Sequence changes in a minibinder against an Acidobacteriota cytochrome c

The target is a cytochrome c from an Acidobacteriota bacterium, possibly one domain of a longer protein. Cytochromes c are heme proteins best known for carrying electrons. The binder is a 63-residue helical minibinder.

Target sequence: MRVPSVVFMVMLLTAGPARAQEPQVFGDLAEVMRGILFPNSNILFDAQTNNPDDPVEAVEGDSTSERFANIYTGWEALENAAVALVESANLIELPRNCELNEEEAGRIGAPAPVEREDWQQYVAGLRAAGQRAYEWAQARVYDDFDVILMTGDVAEACSNCHGVYRDSYTDPPTPRCTPPAED
Starting binder sequence: MSLFQKYMEKIEEAGEKGDKEKVIKLLKEFAEKSDFDDLVDLSFTTRMKFPGLLSSSDIKELL

The predicted pose of the binder on its target:
Amino acid sequence: MRVPSVVFMVMLLTAGPARAQEPQVFGDLAEVMRGILFPNSNILFDAQTNNPDDPVEAVEGDSTSERFANIYTGWEALENAAVALVESANLIELPRNCELNEEEAGRIGAPAPVEREDWQQYVAGLRAAGQRAYEWAQARVYDDFDVILMTGDVAEACSNCHGVYRDSYTDPPTPRCTPPAED
Amino acid sequence: MSLFQKYMEKIEEAGEKGDKEKVIKLLKEFAEKSDFDDLVDLSFTTRMKFPGLLSSSDIKELL
Repeated sequence: MRVPSVVFMVMLLTAGPARAQEPQVFGDLAEVMRGILFPNSNILFDAQTNNPDDPVEAVEGDSTSERFANIYTGWEALENAAVALVESANLIELPRNCELNEEEAGRIGAPAPVEREDWQQYVAGLRAAGQRAYEWAQARVYDDFDVILMTGDVAEACSNCHGVYRDSYTDPPTPRCTPPAED
Repeated sequence: MSLFQKYMEKIEEAGEKGDKEKVIKLLKEFAEKSDFDDLVDLSFTTRMKFPGLLSSSDIKELL
């Protein structure tokens, strides 16, 4: 008698499981900074000089991007910018190439040292600053002292990481994402 | 000391005094001596150190 049942077990090699695929890292760190963190940080910083209770009207222009700039204004723009900071913390905790300026090395640099404790602390600081900025925006209450605290909080989170991994005061500059020499 | 650091130190001194006009003048001088990426970097570093001092419009006019 034949045994047909055995043949069917082979078909179940489906899938090295779709267990949560590691997030695909698409852009380098500089692209995340320029595309997401830079514009949204500037929206938050502008709250000290542009009260969200008096939102700036959309800028008239000829291009689609100009006509859609500032379509979300006031407190909603600030809330959205804070979300971008929190979500960007998730993006920068992933190992991505740091980016190189043309003077220091080729276009693609070493991976950001995301496994380091100080890197993880800077990412957590950014996330926390973004979360506090979000709570501030959700309250919809403009107070001169609170906006200074919010923007200072965001700025400190940026500076803590940038002071170690981005800014160079040497000549020639130290490549970005270079870990501190003595830890 | 790099040109970037020389200007950042001058900007820090002016920024601690709240001297917006001096900071903008320093950024304009730096722009004449640097490339676009360095100017963007110094302008944003200035915003991070003194977040209420410059607006996005001020930065856009420099860039």

The site on the target combines three kinds of surface. A helical stretch from Ala30 to Thr49 offers greasy side chains, notably Met33 and Phe38, beside polar Asn42 and acidic Asp46. A second helical region includes Ala155, Cys158 and His162. A loop carries Arg166 and Arg176, with Tyr169 close by. In the starting design, helix 3 of the binder supplies most of the contacts, while helices 1 and 4 flank it.

All structures and outcomes here are computed; no effect has been checked at the bench. Each variant is compared with the baseline, the best design so far.

1. The Val40 to Met variant, altered in binder helix 3, is predicted to bind the target far better than the starting design. Val40 touches only target Phe38; Met40 reaches Met33, Arg34 and Phe38. The larger, flexible, nonpolar side chain probably covers more of this greasy patch. The modelled pose also shifts: binder Asp37 gains a salt bridge with target Arg176, while binder Met48 gives up Cys158 and His162. Met40 enters the baseline.

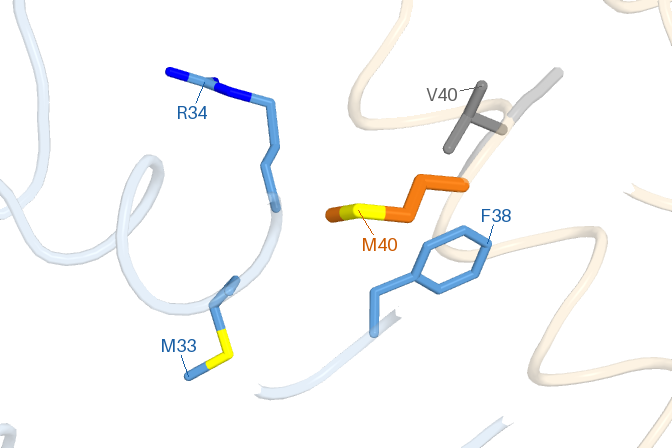
Close-up of Val40 to Met with target Met33, Arg34 and Phe38; the old side chain is gray, the new one orange and the target's residues blue. These views use one predicted model apiece and draw its polar contacts as dashes; some don't hold up in repeat predictions, and the text doesn't count them.

2. The Asp38 to Ser substitution, in helix 3, is predicted to reduce affinity for the target. In the baseline, Asp38 forms a salt bridge with target Arg166 and a hydrogen bond to Ser168. Ser38 makes no lasting contact with the target. A likely reason is the loss of negative charge opposite an arginine. Nearby, binder Asp37 also loses its salt bridge with Arg176, and Met40 no longer reaches Met33. The baseline keeps Asp38.

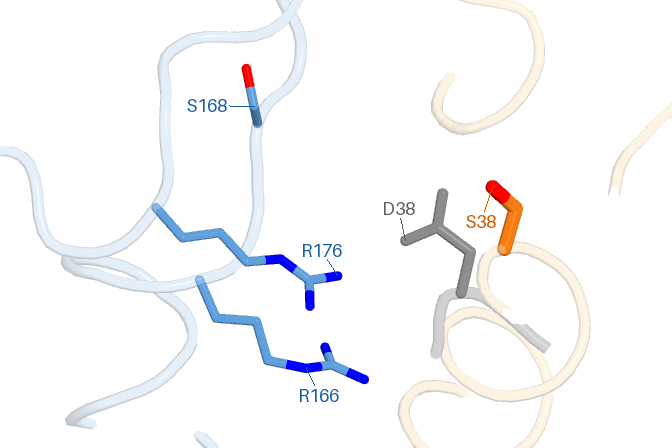
Close-up of Asp38 to Ser, with target Arg166, Ser168 and Arg176.

3. Checked in silico, Asp37 to Glu, also in helix 3, looks like a severe downgrade for the binder. Asp37 bridges target Arg34 and Arg176, with some like-charge proximity to Glu99. Glu37 holds Arg34 but loses Arg176, and now lies near both Glu99 and Glu104. The charge is unchanged, so the longer side chain may simply place it less favorably, closer to the target's own acids. Binder Met40 and Ile59 also lose contacts, with Met33 and Phe38 respectively. Asp37 stays.

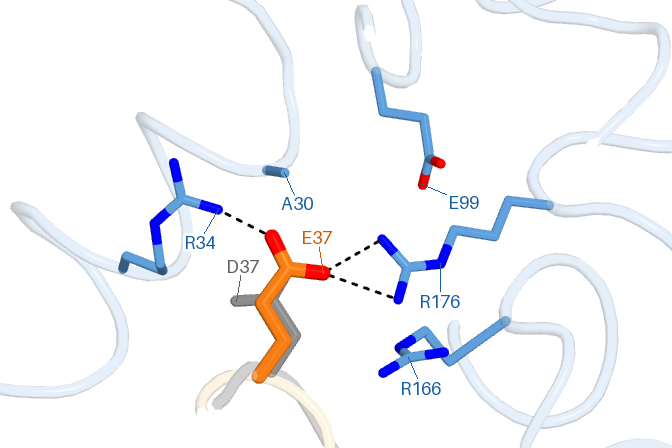
Close-up of Asp37 to Glu, with target Ala30, Arg34, Glu99, Arg166 and Arg176.

4. In the double mutant Phe44 to Leu (helix 3) and Ile59 to Leu (helix 4), target binding is predicted to be diminished. Phe44 spans target Phe38, Ser41, Asn42 and Phe45; Leu44 keeps only Ser41 and Phe45. Ile59 rests against Phe38, whereas Leu59 has just a marginal touch on Asn42. Both mutations thus draw away from Phe38, and the smaller, non-aromatic residue 44 may contribute to the loss. This variant cannot divide the effect between them. Neither mutation is kept.

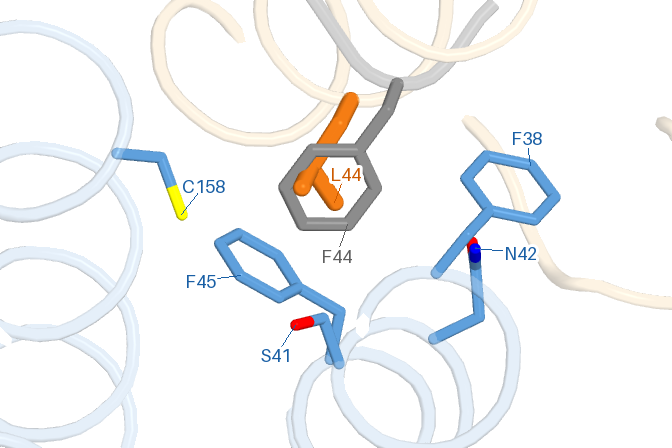
Close-up of Phe44 to Leu, with target Phe38, Ser41, Asn42, Phe45 and Cys158.

5. Swapped into the baseline together, Phe4 to Trp (helix 1) and Ile59 to Asp (helix 4) are predicted to impair binding severely. Phe4 sits against target Ser168 and Tyr169, and Ile59 against Phe38. The variant yields no trustworthy bound model, so its new contacts cannot be read. Asp59 would set a negative charge where a nonpolar side chain meets Phe38, a plausible problem, but the share owed to Trp4 remains unknown. Both original residues stay.

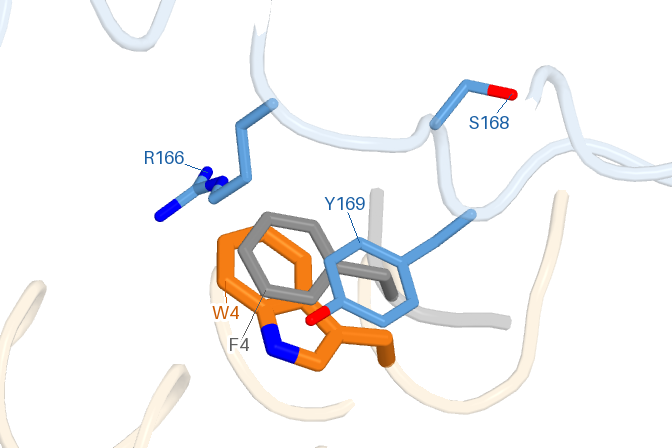
Close-up of Phe4 to Trp, with target Arg166, Ser168 and Tyr169.

6. It would seem that Phe44 to Ile, in helix 3, leaves predicted affinity for the target lower. Of the four target residues that Phe44 covers, Phe38, Ser41, Asn42 and Phe45, Ile44 retains only Phe45. The smaller side chain, without an aromatic ring, probably fills this part of the site less well. Binder Asp41 also loses a hydrogen bond from its backbone to Tyr169, and binder Asp38 comes near the like-charged Asp167. Phe44 remains in the baseline.

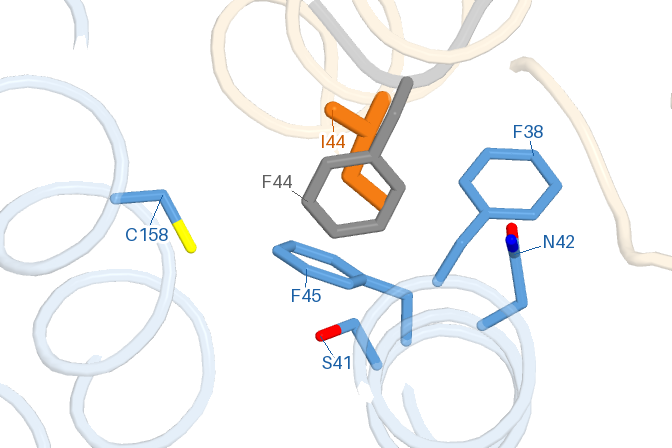
Close-up of Phe44 to Ile, with target Phe38, Ser41, Asn42, Phe45 and Cys158.

7. The Phe36 to Arg variant, changed near the start of helix 3, is predicted to bind the target far worse. In the baseline, Phe36 lies against target Arg34. With Arg36, the modelling gives no reliable bound arrangement, so there are no new contacts to compare. A second positive charge facing Arg34 offers a reasonable explanation, since like charges repel. Phe36 is retained.

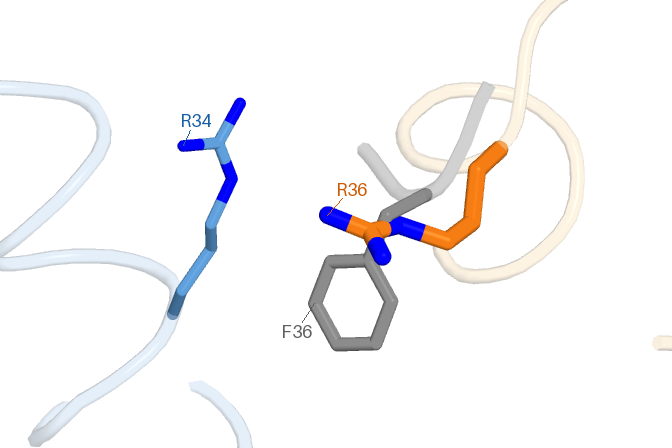
Close-up of Phe36 to Arg, with target Arg34.

8. The Phe44 to Tyr substitution, in helix 3, is predicted to reduce affinity for the target. Tyr44 keeps all four of Phe44's neighbors, Phe38, Ser41, Asn42 and Phe45, and adds contact with His162 and a hydrogen bond to Ser41. Judged at this position alone, the contacts do not explain the decline. The pose shifts, however, and binder Phe4 and Phe36 lose Tyr169 and Arg34. The added polar hydroxyl may be poorly accommodated without such a shift. Phe44 stays.

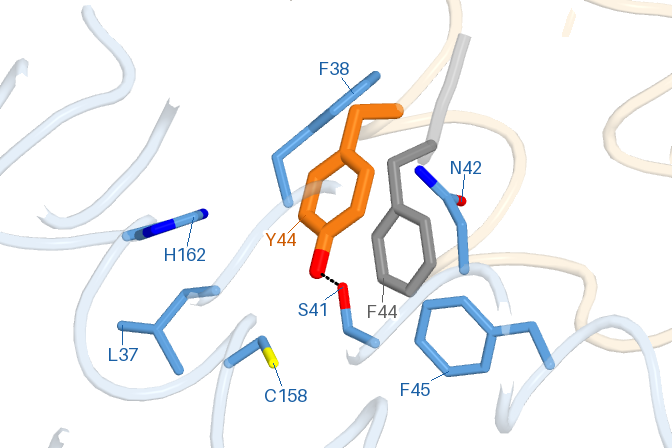
Close-up of Phe44 to Tyr, with target Leu37, Phe38, Ser41, Asn42, Phe45, Cys158 and His162.

9. Checked in silico, Ser55 to Asn (the loop before helix 4) combined with Lys60 to Tyr (helix 4) looks like an upgrade for the binder. Residue 55 has only a marginal touch on target Asp46 before and after. Lys60 has no lasting contact, whereas Tyr60 lies against Phe68 and Ala69. The aromatic ring plausibly suits these nonpolar neighbors better than a charged lysine does, although the two mutations are not tested apart. Nearby, binder Ser57 meets Glu66 and binder Glu61 hydrogen-bonds to Ser65. Asn55 and Tyr60 join Met40 in the baseline.

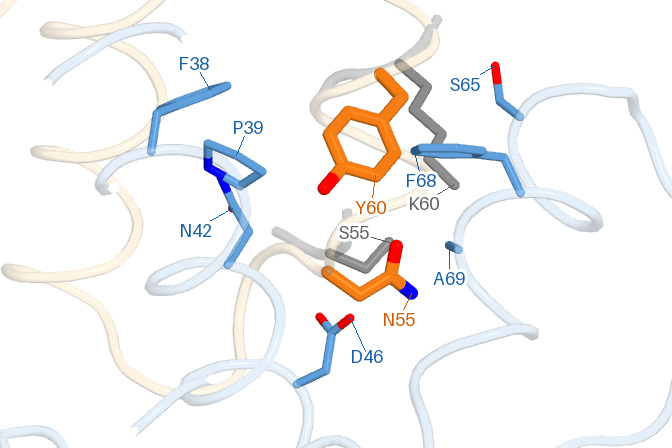
Close-up of Lys60 to Tyr and Ser55 to Asn, with target Phe38, Pro39, Asn42, Asp46, Ser65, Phe68 and Ala69.

10. In the Glu61 to Trp mutant, altered in helix 4, target binding is predicted to be strongly diminished. Glu61 hydrogen-bonds to target Ser65 in the new baseline; Trp61 finds no lasting partner. Replacing a charged side chain with a bulky, mostly nonpolar one probably forfeits that polar interaction without a return. Binder Phe36 also loses Arg34, though Asp41 gains a salt bridge with Arg176. One lost hydrogen bond hardly accounts for so large a drop. Glu61 stays.

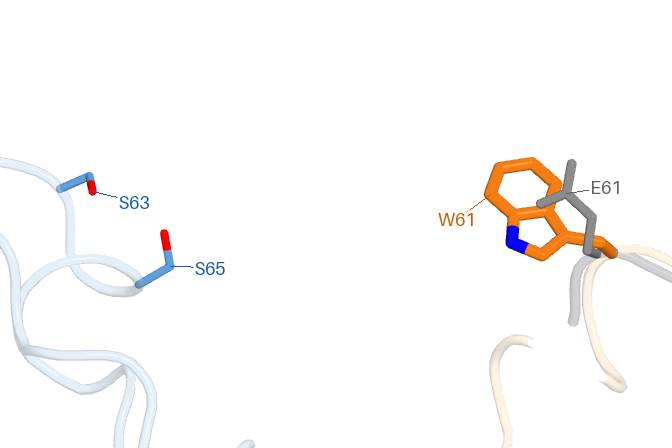
Close-up of Glu61 to Trp, with target Ser63 and Ser65.

11. Swapped into the baseline together, Met1 to Tyr (the N-terminal loop) and Pro51 to Tyr (the loop after helix 3) are predicted to impair binding severely. Both original residues are peripheral: Met1 brushes target Asp171, and Pro51 brushes Gln48 and Ile148. The variant has no dependable bound model. Tyrosine is much bulkier than proline, so crowding at position 51 is possible, but the pair cannot be untangled. Neither mutation is kept.

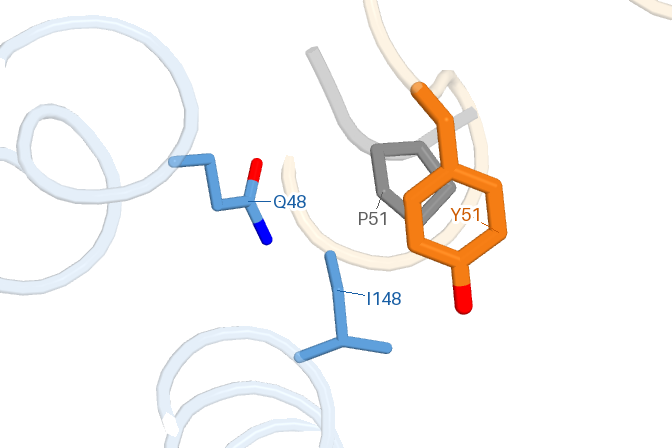
Close-up of Pro51 to Tyr, the variant laid onto the earlier design's pose, with target Gln48 and Ile148.

12. It would seem that Ser57 to Asn, in helix 4, leaves predicted affinity for the target lower. Ser57 sits against target Glu66, while Asn57 has no lasting contact. Binder Tyr60 also loses Phe68. Asparagine is still polar but larger, so it may fit less easily in this small space. Ser57 remains.

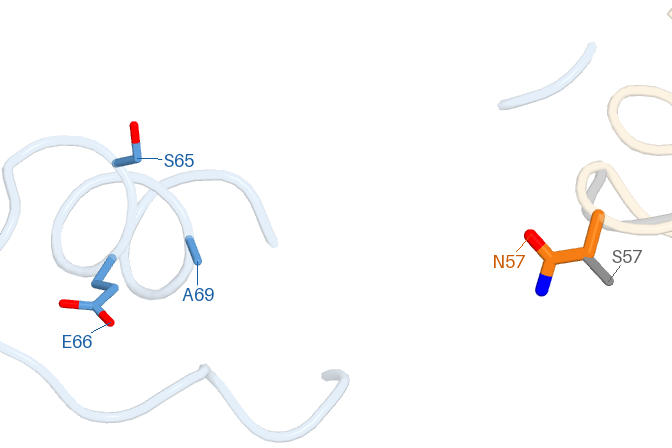
Close-up of Ser57 to Asn, with target Ser65, Glu66 and Ala69.

13. The Ile59 to Leu variant, altered in helix 4, is predicted to bind the target worse. Here the mutation stands alone, and Leu59 still meets target Phe38, just as Ile59 does. The differences lie around it: binder Ser56 loses a hydrogen bond to the backbone of Asn42, Ser57 loses Glu66 and Tyr60 loses Phe68. Leucine is equally nonpolar, so its different shape may be what disturbs these neighbors. Ile59 is retained.

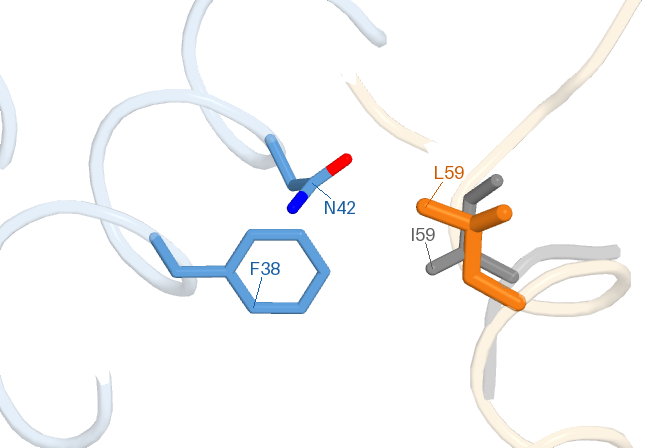
Close-up of Ile59 to Leu, with target Phe38 and Asn42.

14. The paired substitution of Pro51 to Ser (the loop after helix 3) and Glu61 to Gly (helix 4) is predicted to reduce affinity for the target severely. Pro51 has marginal contact with target Gln48 and Ile148, and Glu61 hydrogen-bonds to Ser65. No credible bound pose emerges for the variant. Glycine has no side chain with which to replace Glu61's hydrogen bond, but the contribution of Ser51 cannot be separated. Both original residues stay.

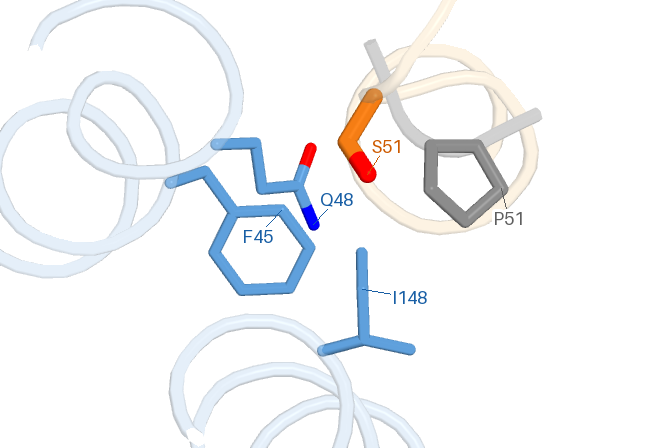
Close-up of Pro51 to Ser, the variant laid onto the earlier design's pose, with target Phe45, Gln48 and Ile148.

15. Checked in silico, Phe44 to Met, in helix 3, looks like a downgrade for the binder. Met44 touches the same four target residues as Phe44: Phe38, Ser41, Asn42 and Phe45. The contact list therefore does not explain the result. One possibility is that a flexible, non-aromatic side chain gains less from these neighbors than a rigid ring. Phe44 stays in the baseline.

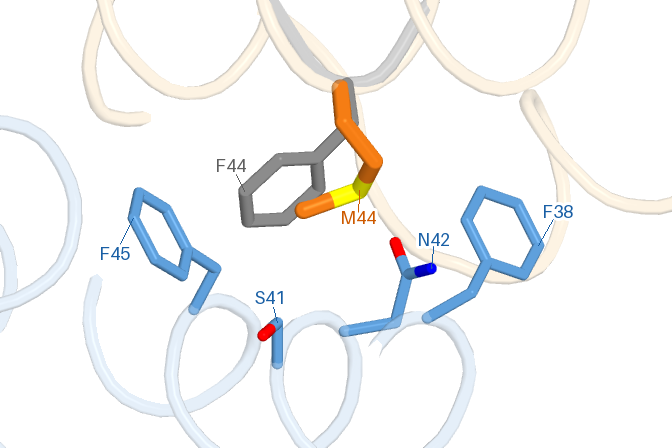
Close-up of Phe44 to Met, with target Phe38, Ser41, Asn42 and Phe45.

16. In the Leu63 to Phe mutant, changed at the binder's last residue, target binding is predicted to be enhanced. Leu63 only grazes target Phe38, whereas Phe63 rests firmly against it. The larger aromatic side chain probably offers more nonpolar surface to this phenylalanine. Phe63 joins Met40, Asn55 and Tyr60 in the baseline.

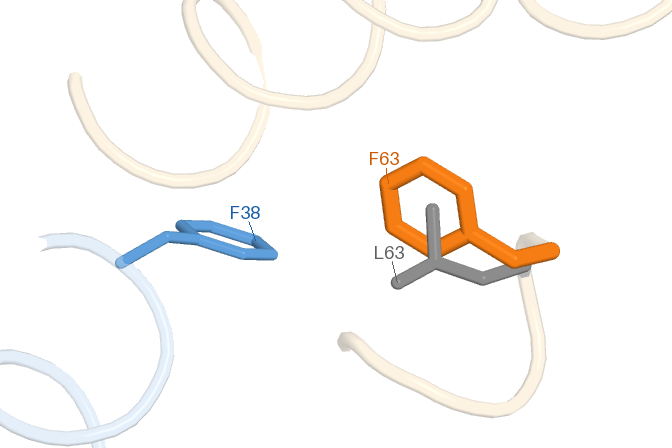
Close-up of Leu63 to Phe, with target Phe38.

17. Swapped into the baseline together, Asp41 to Trp and Met48 to Asp, both in helix 3, are predicted to impair binding severely. Asp41 forms a salt bridge with target Arg166, and Met48 lies against Phe45 and Ala155. The variant gives no bound model worth interpreting. The pair removes a negative charge facing an arginine and puts one among nonpolar neighbors, a plausible double mismatch, though neither half is isolated. Asp41 and Met48 stay.

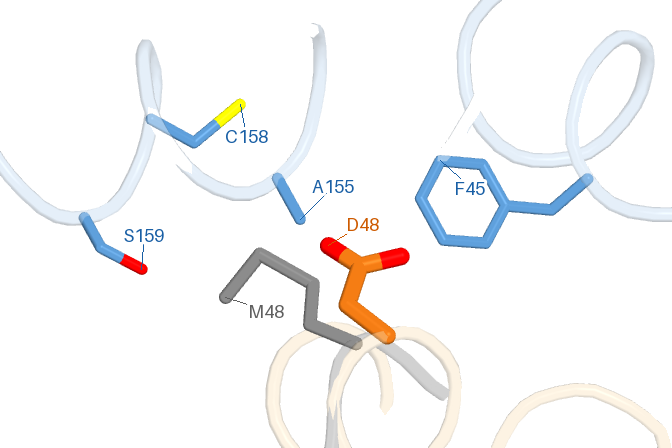
Close-up of Met48 to Asp, the variant laid onto the earlier design's pose, with target Phe45, Ala155, Cys158 and Ser159.

The best design overall is the baseline from variant 16, carrying Val40 to Met, Ser55 to Asn, Lys60 to Tyr and Leu63 to Phe. It is predicted to bind far better than the starting design.

Final binder sequence: MSLFQKYMEKIEEAGEKGDKEKVIKLLKEFAEKSDFDDLMDLSFTTRMKFPGLLNSSDIYELF

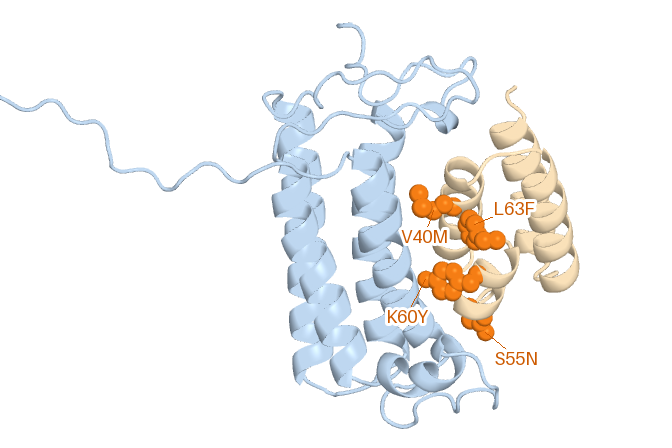
The whole final complex, with the target pale blue, the binder pale orange and the side chains that differ from the start shown as orange spheres.

What this target wants from a binder

The predictions favor a greasy cluster around target Phe38. Binder positions 40, 44, 59, 60 and 63 all meet it in the final model. Position 40 favors a long, flexible nonpolar side chain such as methionine over valine. Position 44 favors phenylalanine: leucine (tested alongside a second mutation), isoleucine, methionine and tyrosine all fare worse, even when contacts are kept. Position 59 favors isoleucine over leucine. Aromatic residues appear to suit positions 60 and 63, although Tyr60 arrived with Asn55. In the final model Tyr60 meets Phe38 rather than Phe68 and Ala69, so those earlier contacts are an uncertain guide.

The arginine-bearing side of the site calls for acids. Asp38 pairs with Arg166, and serine is a poor substitute. Asp37 pairs with Arg34 and Arg176, and its length matters, since glutamate fares far worse near the target's own acids. Asp41 also pairs with Arg166, but its replacement was tested only in combination. Phe36, against Arg34, should not become arginine.

At the edge, the predictions favor keeping Ser57 and Glu61, though their contacts explain only part of the outcomes. Changes at Phe4, Pro51 and Met48 appear only in failed pairs, so they advise caution rather than a firm rule. Above all, avoid placing positive charge beside the arginines, and be wary of negative charge in the greasy cluster.